Mutating a nanobody against a bacterial DUF433 domain-containing protein

The target, a DUF433 domain-containing protein: MTLIIVAESAPLQANEDGVILVGKTRVTLDTVVAVFHQGATAEEITYRYPSLNLADVYATIAFYLKHQSEVDAYLQKRRQQSQEIRKMNQGRFDPQGLRDRLLSRRTEQEVC

The starting nanobody: EVQLVESGGGLVQAGGSLRLSCVASGITSGLFSAAWYRQPPGNERDWVATIFADVTLYADSVKGRFTVSRDNAKNTLYLQMNSLEPEDTATYYCWDQLRDIWGQGTLVTVSS

Co-folded model of the target and the binder:
């Protein structure tokens, strides 16, 4: 009996905001990579996040190590986007600032 | 400066196929994290498909009918749309996730 070798996709999904999730769970790629950098093993990650499948955790770490520069760029952009959303929410009760930001975003979308 | 230009939209009968292209200009490192979104007339923008490094991800509504792919040599993202339905009528946008840049959109109209 010959083993058939088939390429398997990384166990990743995206939500509507472009956030990458692991194993069809709500656990983000950000979380798995962060805990991995803290020195956790895949088994410890799975223990901490029981919705994750151990095989999916190993596959996610392998994907990260294979694509480290791209994933690090993604994670850096995610941090920037989170800071921008926080600034927008902090300005919600500033009618002048909110109006100016909304008009600016409308203009960019209308160019589309 | 980086720009994204979508093309390939048009009028097609239900059951037909279209191939959309998103050409990136002004980049040196390729499109390794990019997505397709669509905005039906009078509705919110919906996620369609993502390519993230070597992984392709799809919304449930298009899975099995749409295929996203990338040609690194041409800095081009593709969306092959098969078995089109009237519900697929929308303006389709390409998004470069890492640079947070959107294209202008290309209109797809699917008639009964």
């Amino acid at each position: 009996m010959t083993l058939i070798i088939v390429a398997e996709s990384a166990p990743l999904q995206a939500n509507e905001d472009g956030v990458i999730l692991v194993g069809k769970t709500r656990v983000t790629l950000d979380t798995v990579v962060a805990v991995f950098h803290q020195g956790a093993t895949a088994e410890e990650i799975t223990y901490r996040y029981p919705s994750l499948n151990l095989a999916d955790v190993y596959a996610t770490i392998a994907f990260y190590l294979k694509h480290q520069s791209e994933v690090d760029a993604y994670l850096q952009k995610r941090r920037q986007q989170s800071q921008e959303i926080r600034k927008m929410n902090q300005g919600r009760f500033d009618p002048q600032g909110l109006r100016d930001r909304l008009l600016s975003r409308r203009t960019e979308q209308e160019v589309c | 400066e980086v720009q994204l230009v979508e093309s390939g939209g048009g009028l097609v009968q239900a059951g037909g196929s279209l191939r959309l292209s998103c050409v990136a200009s002004g980049i040196t490192s390729g499109l390794f994290s990019a997505a397709w979104y669509r905005q039906p007339p009078g509705n919110e923008r919906d996620w369609v498909a993502t390519i993230f490094a070597d992984v392709t991800l799809y919304a449930d509504s298009v899975k099995g009918r749409f295929t996203v792919s990338r040609d690194n040599a041409k800095n081009t993202l593709y969306l092959q749309m098969n078995s089109l339905e009237p519900e697929d009528t929308a303006t389709y946008y390409c998004w470069d996730q890492l640079r947070d840049i959107w294209g202008q959109g290309t209109l797809v109209t699917v008639s009964s």

Residues are numbered sequentially along each chain, not by an antibody scheme. All structures and binding outcomes here are predictions, with no experimental measurements behind them.

The site combines a helical face of the target with a neighbouring stretch of strand and loop. In CDR2, binder F52 sits among target L12, I20, L29, F63, V71 and Y74, while binder D54 forms a salt bridge with target K66. CDR3 lies against target A73, Y74 and K77, and its Q97 hydrogen-bonds to the backbone of target G18. Framework residues Y37 and W47 reach target E16 and A14. Each variant is made from and compared with the template, the best design so far.

Combining F52W and D54K in CDR2 is predicted to weaken binding sharply. The variant has no reliable pose, so its contacts cannot be read. Tryptophan may crowd the hydrophobic cluster, and lysine may repel target K66, but the two effects cannot be separated.

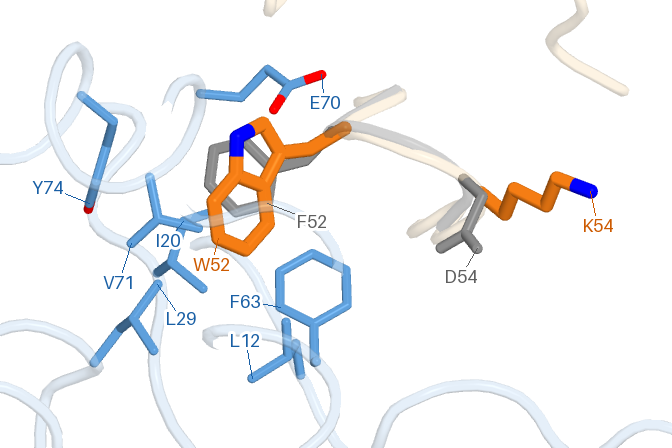
F52W and D54K laid onto the template's pose, with old side chains gray, new ones orange and target residues, including F63, V71 and Y74, blue. In every panel, a dashed line is a polar contact in that particular model; the description keeps to bonds found in a majority of the models.

With T50A in CDR2, computed binding goes far down. The threonine only grazes target A14, yet the alanine variant cannot be placed with confidence. So light a contact does not explain the loss; threonine may help support the loop.

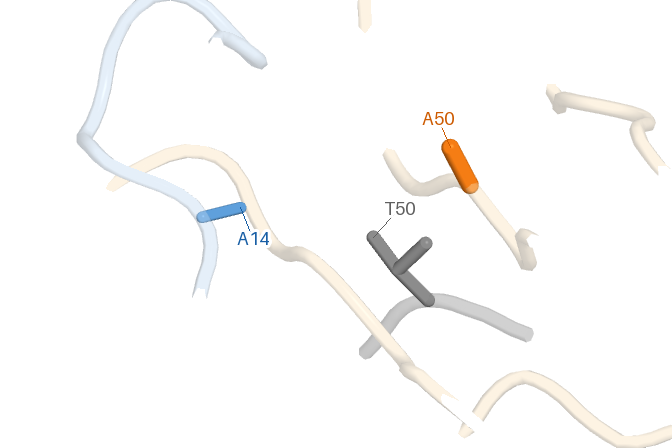
T50A beside target A14.

F32H in CDR1 leaves computed binding about the same. Phenylalanine rests on target E70, whereas histidine hardly reaches it. The pose shifts, bringing binder F52 against E70 and breaking the hydrogen bonds from binder Y37 and Q97 to the target backbone. The mutation is not kept.

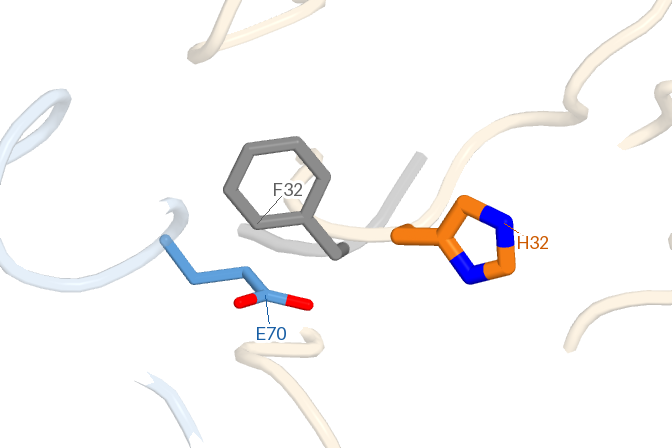
F32H beside target E70.

A53Y in CDR2 is predicted to weaken binding greatly. Alanine fits against target F63 and H67, and no credible pose emerges with tyrosine, suggesting too little room for a large ring.

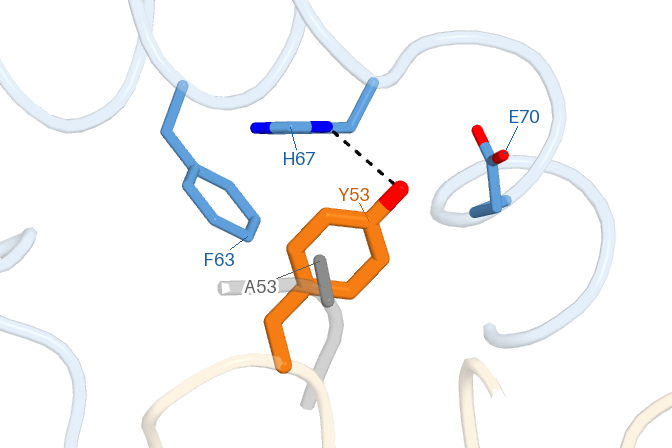
A53Y with target F63, H67 and E70.

Computed binding drops steeply with F52H. The phenylalanine is surrounded by hydrophobic target side chains, and the histidine variant finds no dependable placement. A smaller, more polar ring probably suits this greasy patch poorly.

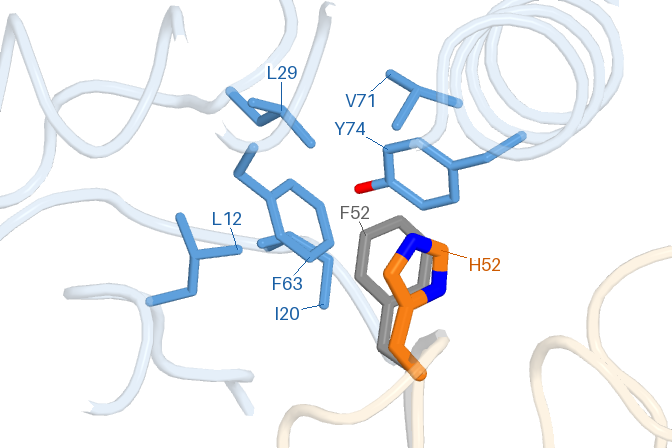
F52H laid onto the template's pose, among target L12, I20, L29, F63, V71 and Y74.

L57P in CDR2 makes little difference to computed binding. Leucine lies along target L12, Q13 and A14, while proline retains only Q13, so the full leucine contact seems dispensable. The template stays as it is.

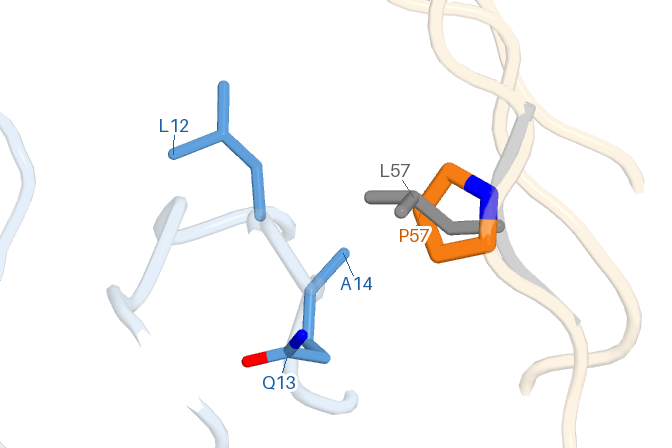
L57P with target L12, Q13 and A14, the old binder laid onto the new pose.

D54N is predicted to weaken binding severely. Aspartate pairs with target K66 and leans on H67; with asparagine, the pose is uncertain. Since the two side chains are nearly the same size, the negative charge is probably what matters in this template.

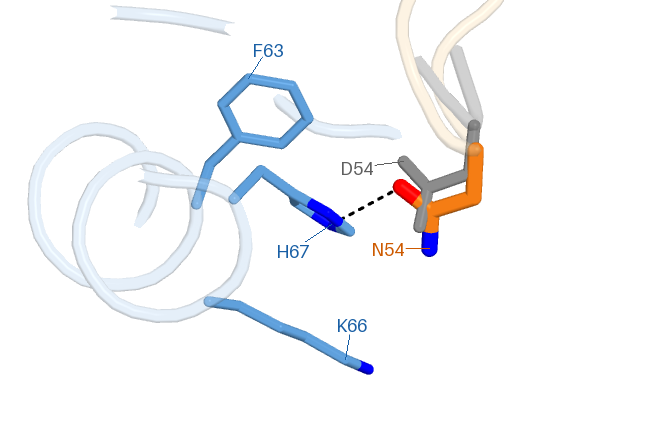
D54N near target F63, K66 and H67.

With F32R, computed binding is essentially unchanged. Arginine keeps the packing against target E70 and adds a salt bridge to it, but the binder shifts and its Y37 and Q97 lose their hydrogen bonds to the target backbone. The gains and losses may cancel, and the starting design remains the template.

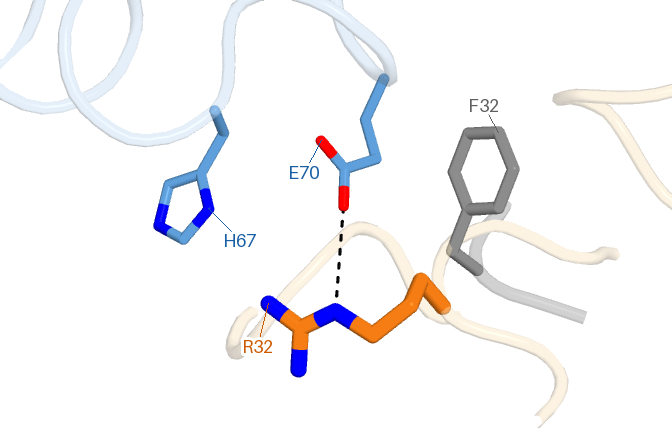
F32R with target H67 and E70.

S33V in CDR1 is predicted to strengthen binding greatly. Neither serine nor valine makes a lasting target contact, so the effect is presumably indirect, perhaps through loop shape. The pose moves: binder R45 replaces Y37 in bonding to the backbone of target E16, and binder W47 meets target Q13. The gain comes even though binder E44 approaches the like-charged E16 and CDR2 gives up some packing on target L29 and F63. This variant becomes the template.

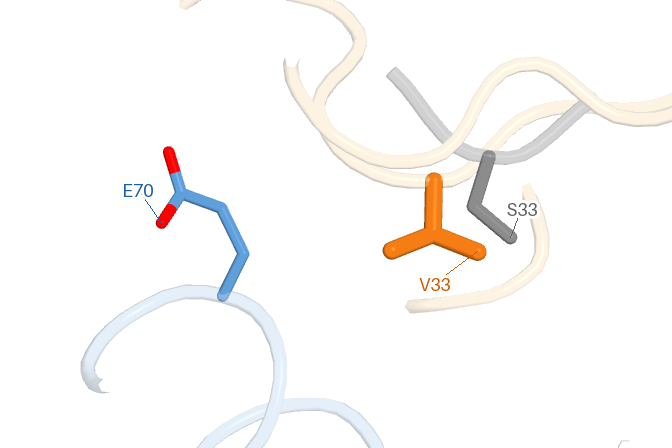
S33V with target E70.

Adding L57F and Q97N sends computed binding far down. Phenylalanine extends position 57's contact from target L12 to Q13 and A14. In CDR3, however, asparagine loses glutamine's hydrogen bond to target G18 and only brushes Y74. Binder Y37 also loses the bonds it makes in this template to the backbone of target N15 and G18. This pair alone cannot show which mutation is responsible.

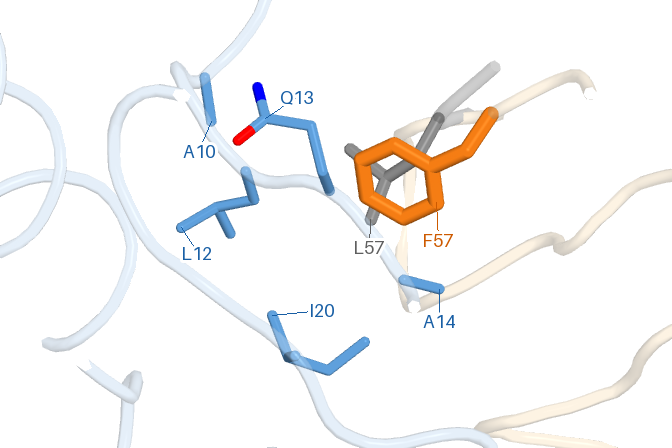
L57F with target A10, L12, Q13, A14 and I20.

Q97N by itself is predicted to weaken binding sharply. No trustworthy pose remains. Asparagine is one methylene shorter than glutamine and probably cannot reach the backbone of target G18 while lying against Y74. That could be enough to account for the preceding result.

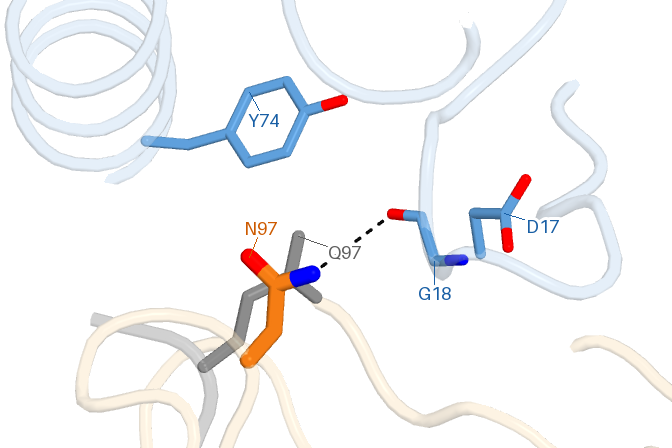
Q97N near target D17, G18 and Y74.

With F32S and L57F together, computed binding goes up. Binder F57 keeps leucine's contact with target L12 and adds F63, although binder F52 leaves target I20. S32 just brushes target E70, where the template's F32 has no stable contact. A ring spanning strand and helix is a plausible explanation, but either mutation could contribute. Both join S33V in the template.

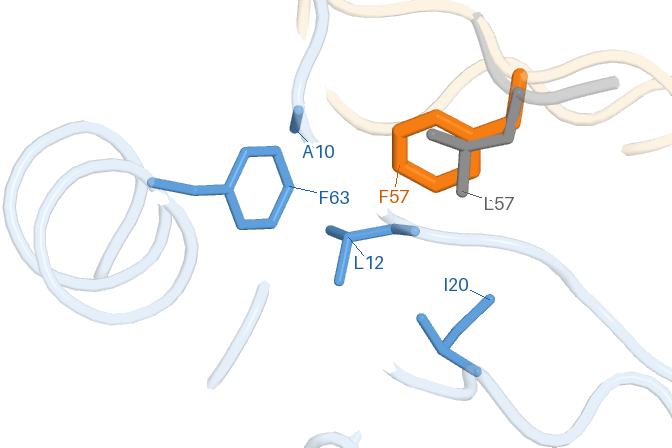
L57F with target A10, L12, I20 and F63.

V33F brings computed binding down. Valine scarcely meets target E70, whereas phenylalanine packs against target G18, I20 and Y74. The pose shifts, however, and binder Y37 loses its hold on target N15, E16 and G18. The added bulk seems to cost more at that loop than it gains in packing.

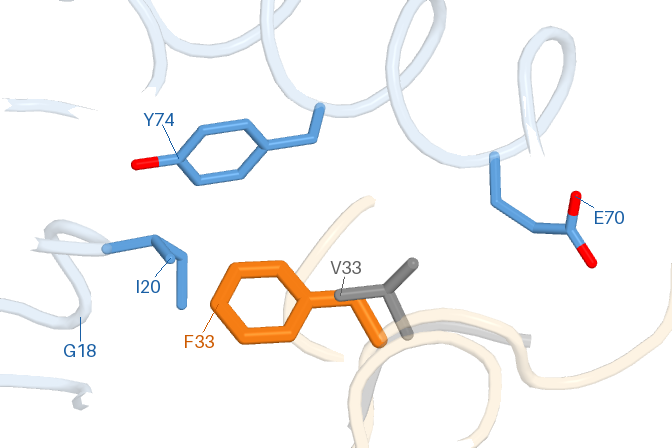
V33F among target G18, I20, E70 and Y74.

The pair V33P and T50N is predicted to weaken binding greatly. Proline only skims target I20 and Y74, and asparagine touches target A14 as lightly as threonine does. Binder S32 gains a hydrogen bond to target E70, but the framework loses contacts with target Q13, E16 and G18. Either mutation might alter how the loops sit.

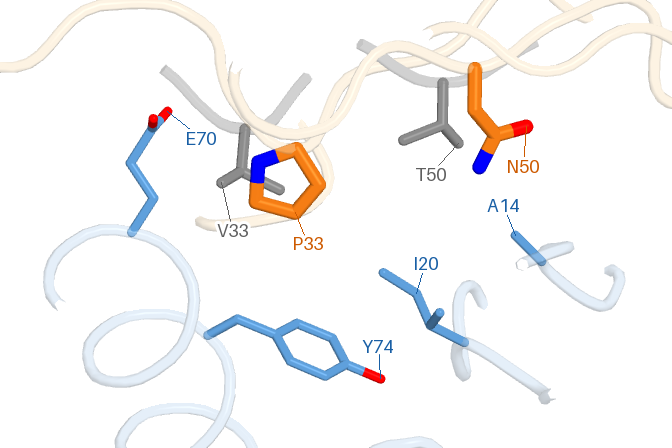
V33P and T50N with target A14, I20, E70 and Y74.

Computed binding goes down when F52L is combined with R99N in CDR3. Leucine retains target F63, E70 and V71 but misses Y74, and asparagine gives up arginine's faint contact with target K77. Binder Y37 again loses its bonds to the target backbone. Poorer filling of the hydrophobic patch is a possible cause, though neither mutation is isolated.

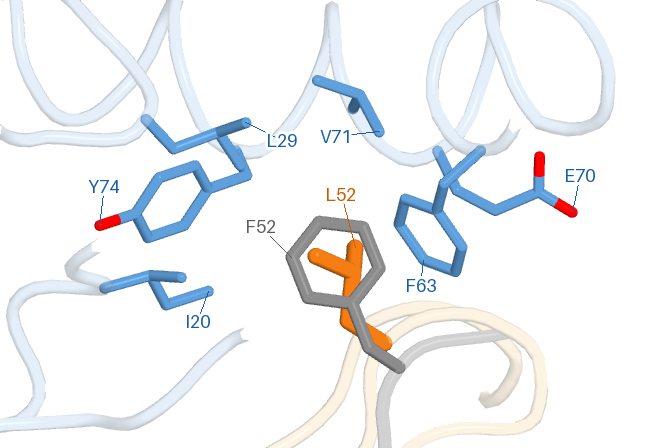
F52L with target residues including F63, E70, V71 and Y74.

D54E with L98F produces a large fall in computed binding. In the template, binder D54 hydrogen-bonds to target H67, and L98 in CDR3 rests on target A73 and Y74; the variant has no convincing pose. Both mutations preserve chemical character while adding size, so either may overfill its place.

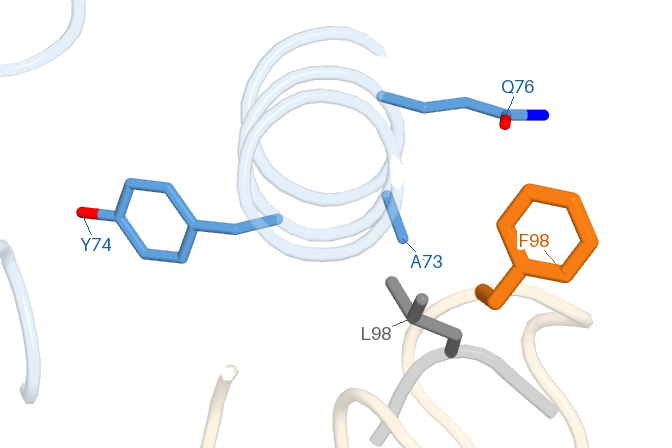
L98F near target A73, Y74 and Q76.

F52L paired with Q97I is predicted to weaken binding. This time leucine keeps target Y74 and loses V71. Isoleucine, whose side chain cannot hydrogen-bond, trades target G18 and Y74 for K77, and binder Y37 lets go of the target loop. Lost packing and lost hydrogen bonds may both contribute.

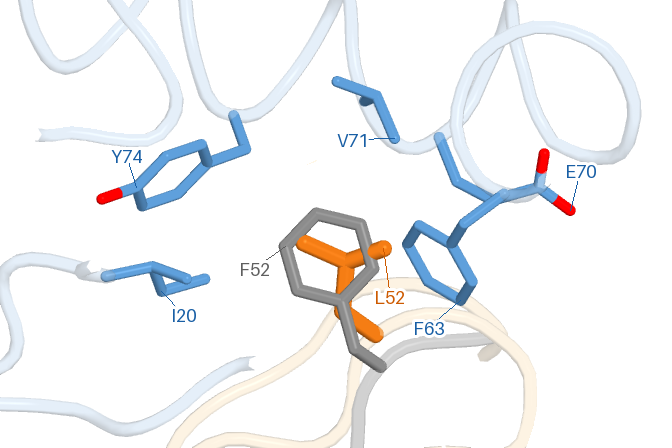
F52L with target I20, F63, E70, V71 and Y74.

With W95F in CDR3, computed binding goes down sharply. Tryptophan lies against target D17 and G18, while phenylalanine makes no persistent contact, and binder Y37 loses its grip on the same loop. The larger indole is probably needed to reach this surface.

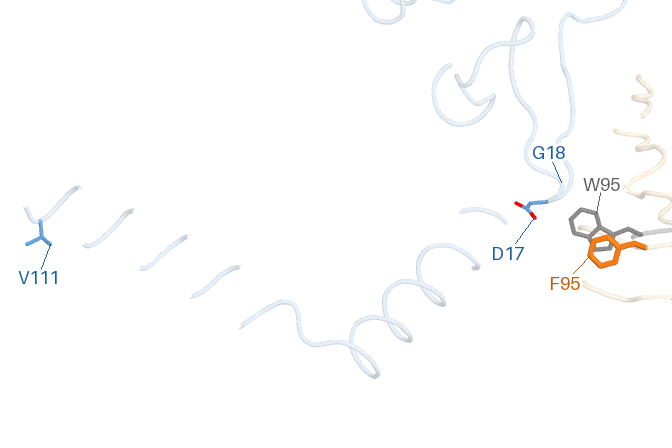
W95F with target D17, G18 and V111.

The best design overall carries F32S, S33V and L57F: EVQLVESGGGLVQAGGSLRLSCVASGITSGLSVAAWYRQPPGNERDWVATIFADVTFYADSVKGRFTVSRDNAKNTLYLQMNSLEPEDTATYYCWDQLRDIWGQGTLVTVSS

It is predicted to bind much more strongly than the starting nanobody, with moderate confidence in the modelled interface.

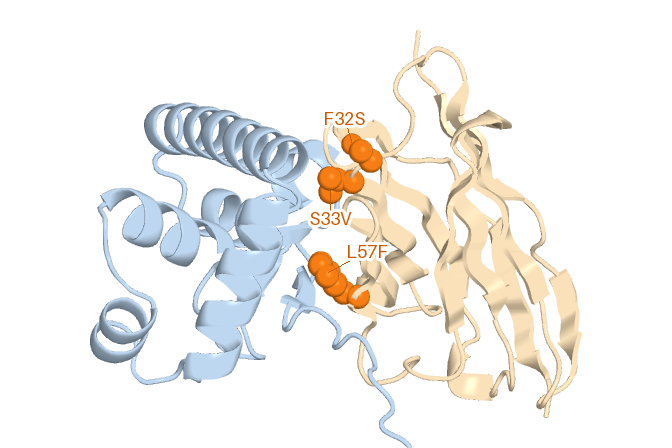
The final complex, with the target pale blue, the binder pale orange and side chains that differ from the start as orange spheres.

The predictions favor a binder that covers the target's hydrophobic helical face while holding its N15 to G18 backbone. On the helical side, that means phenylalanine at binder position 52 against target F63, V71 and Y74, a small residue at 53, and aspartate at 54 beside target H67. Binder L98 and D100 continue the contact along target A73, Y74 and K77. Binder position 57 is more tolerant, with phenylalanine bridging target L12 and F63 in the best design. At the target loop, the favored binder residues are Y37 and Q97 for hydrogen bonds and W95 for broad packing. Valine at 33 and threonine at 50 are favored despite little direct contact, while position 32 accepts varied side chains.

The predictions argue against histidine at binder position 52, large rings at 33 or 53, removing the charge at 54, and smaller side chains at 50, 95 or 97. New packing elsewhere generally fails to raise computed binding when the binder loses its hydrogen bonds to the target loop.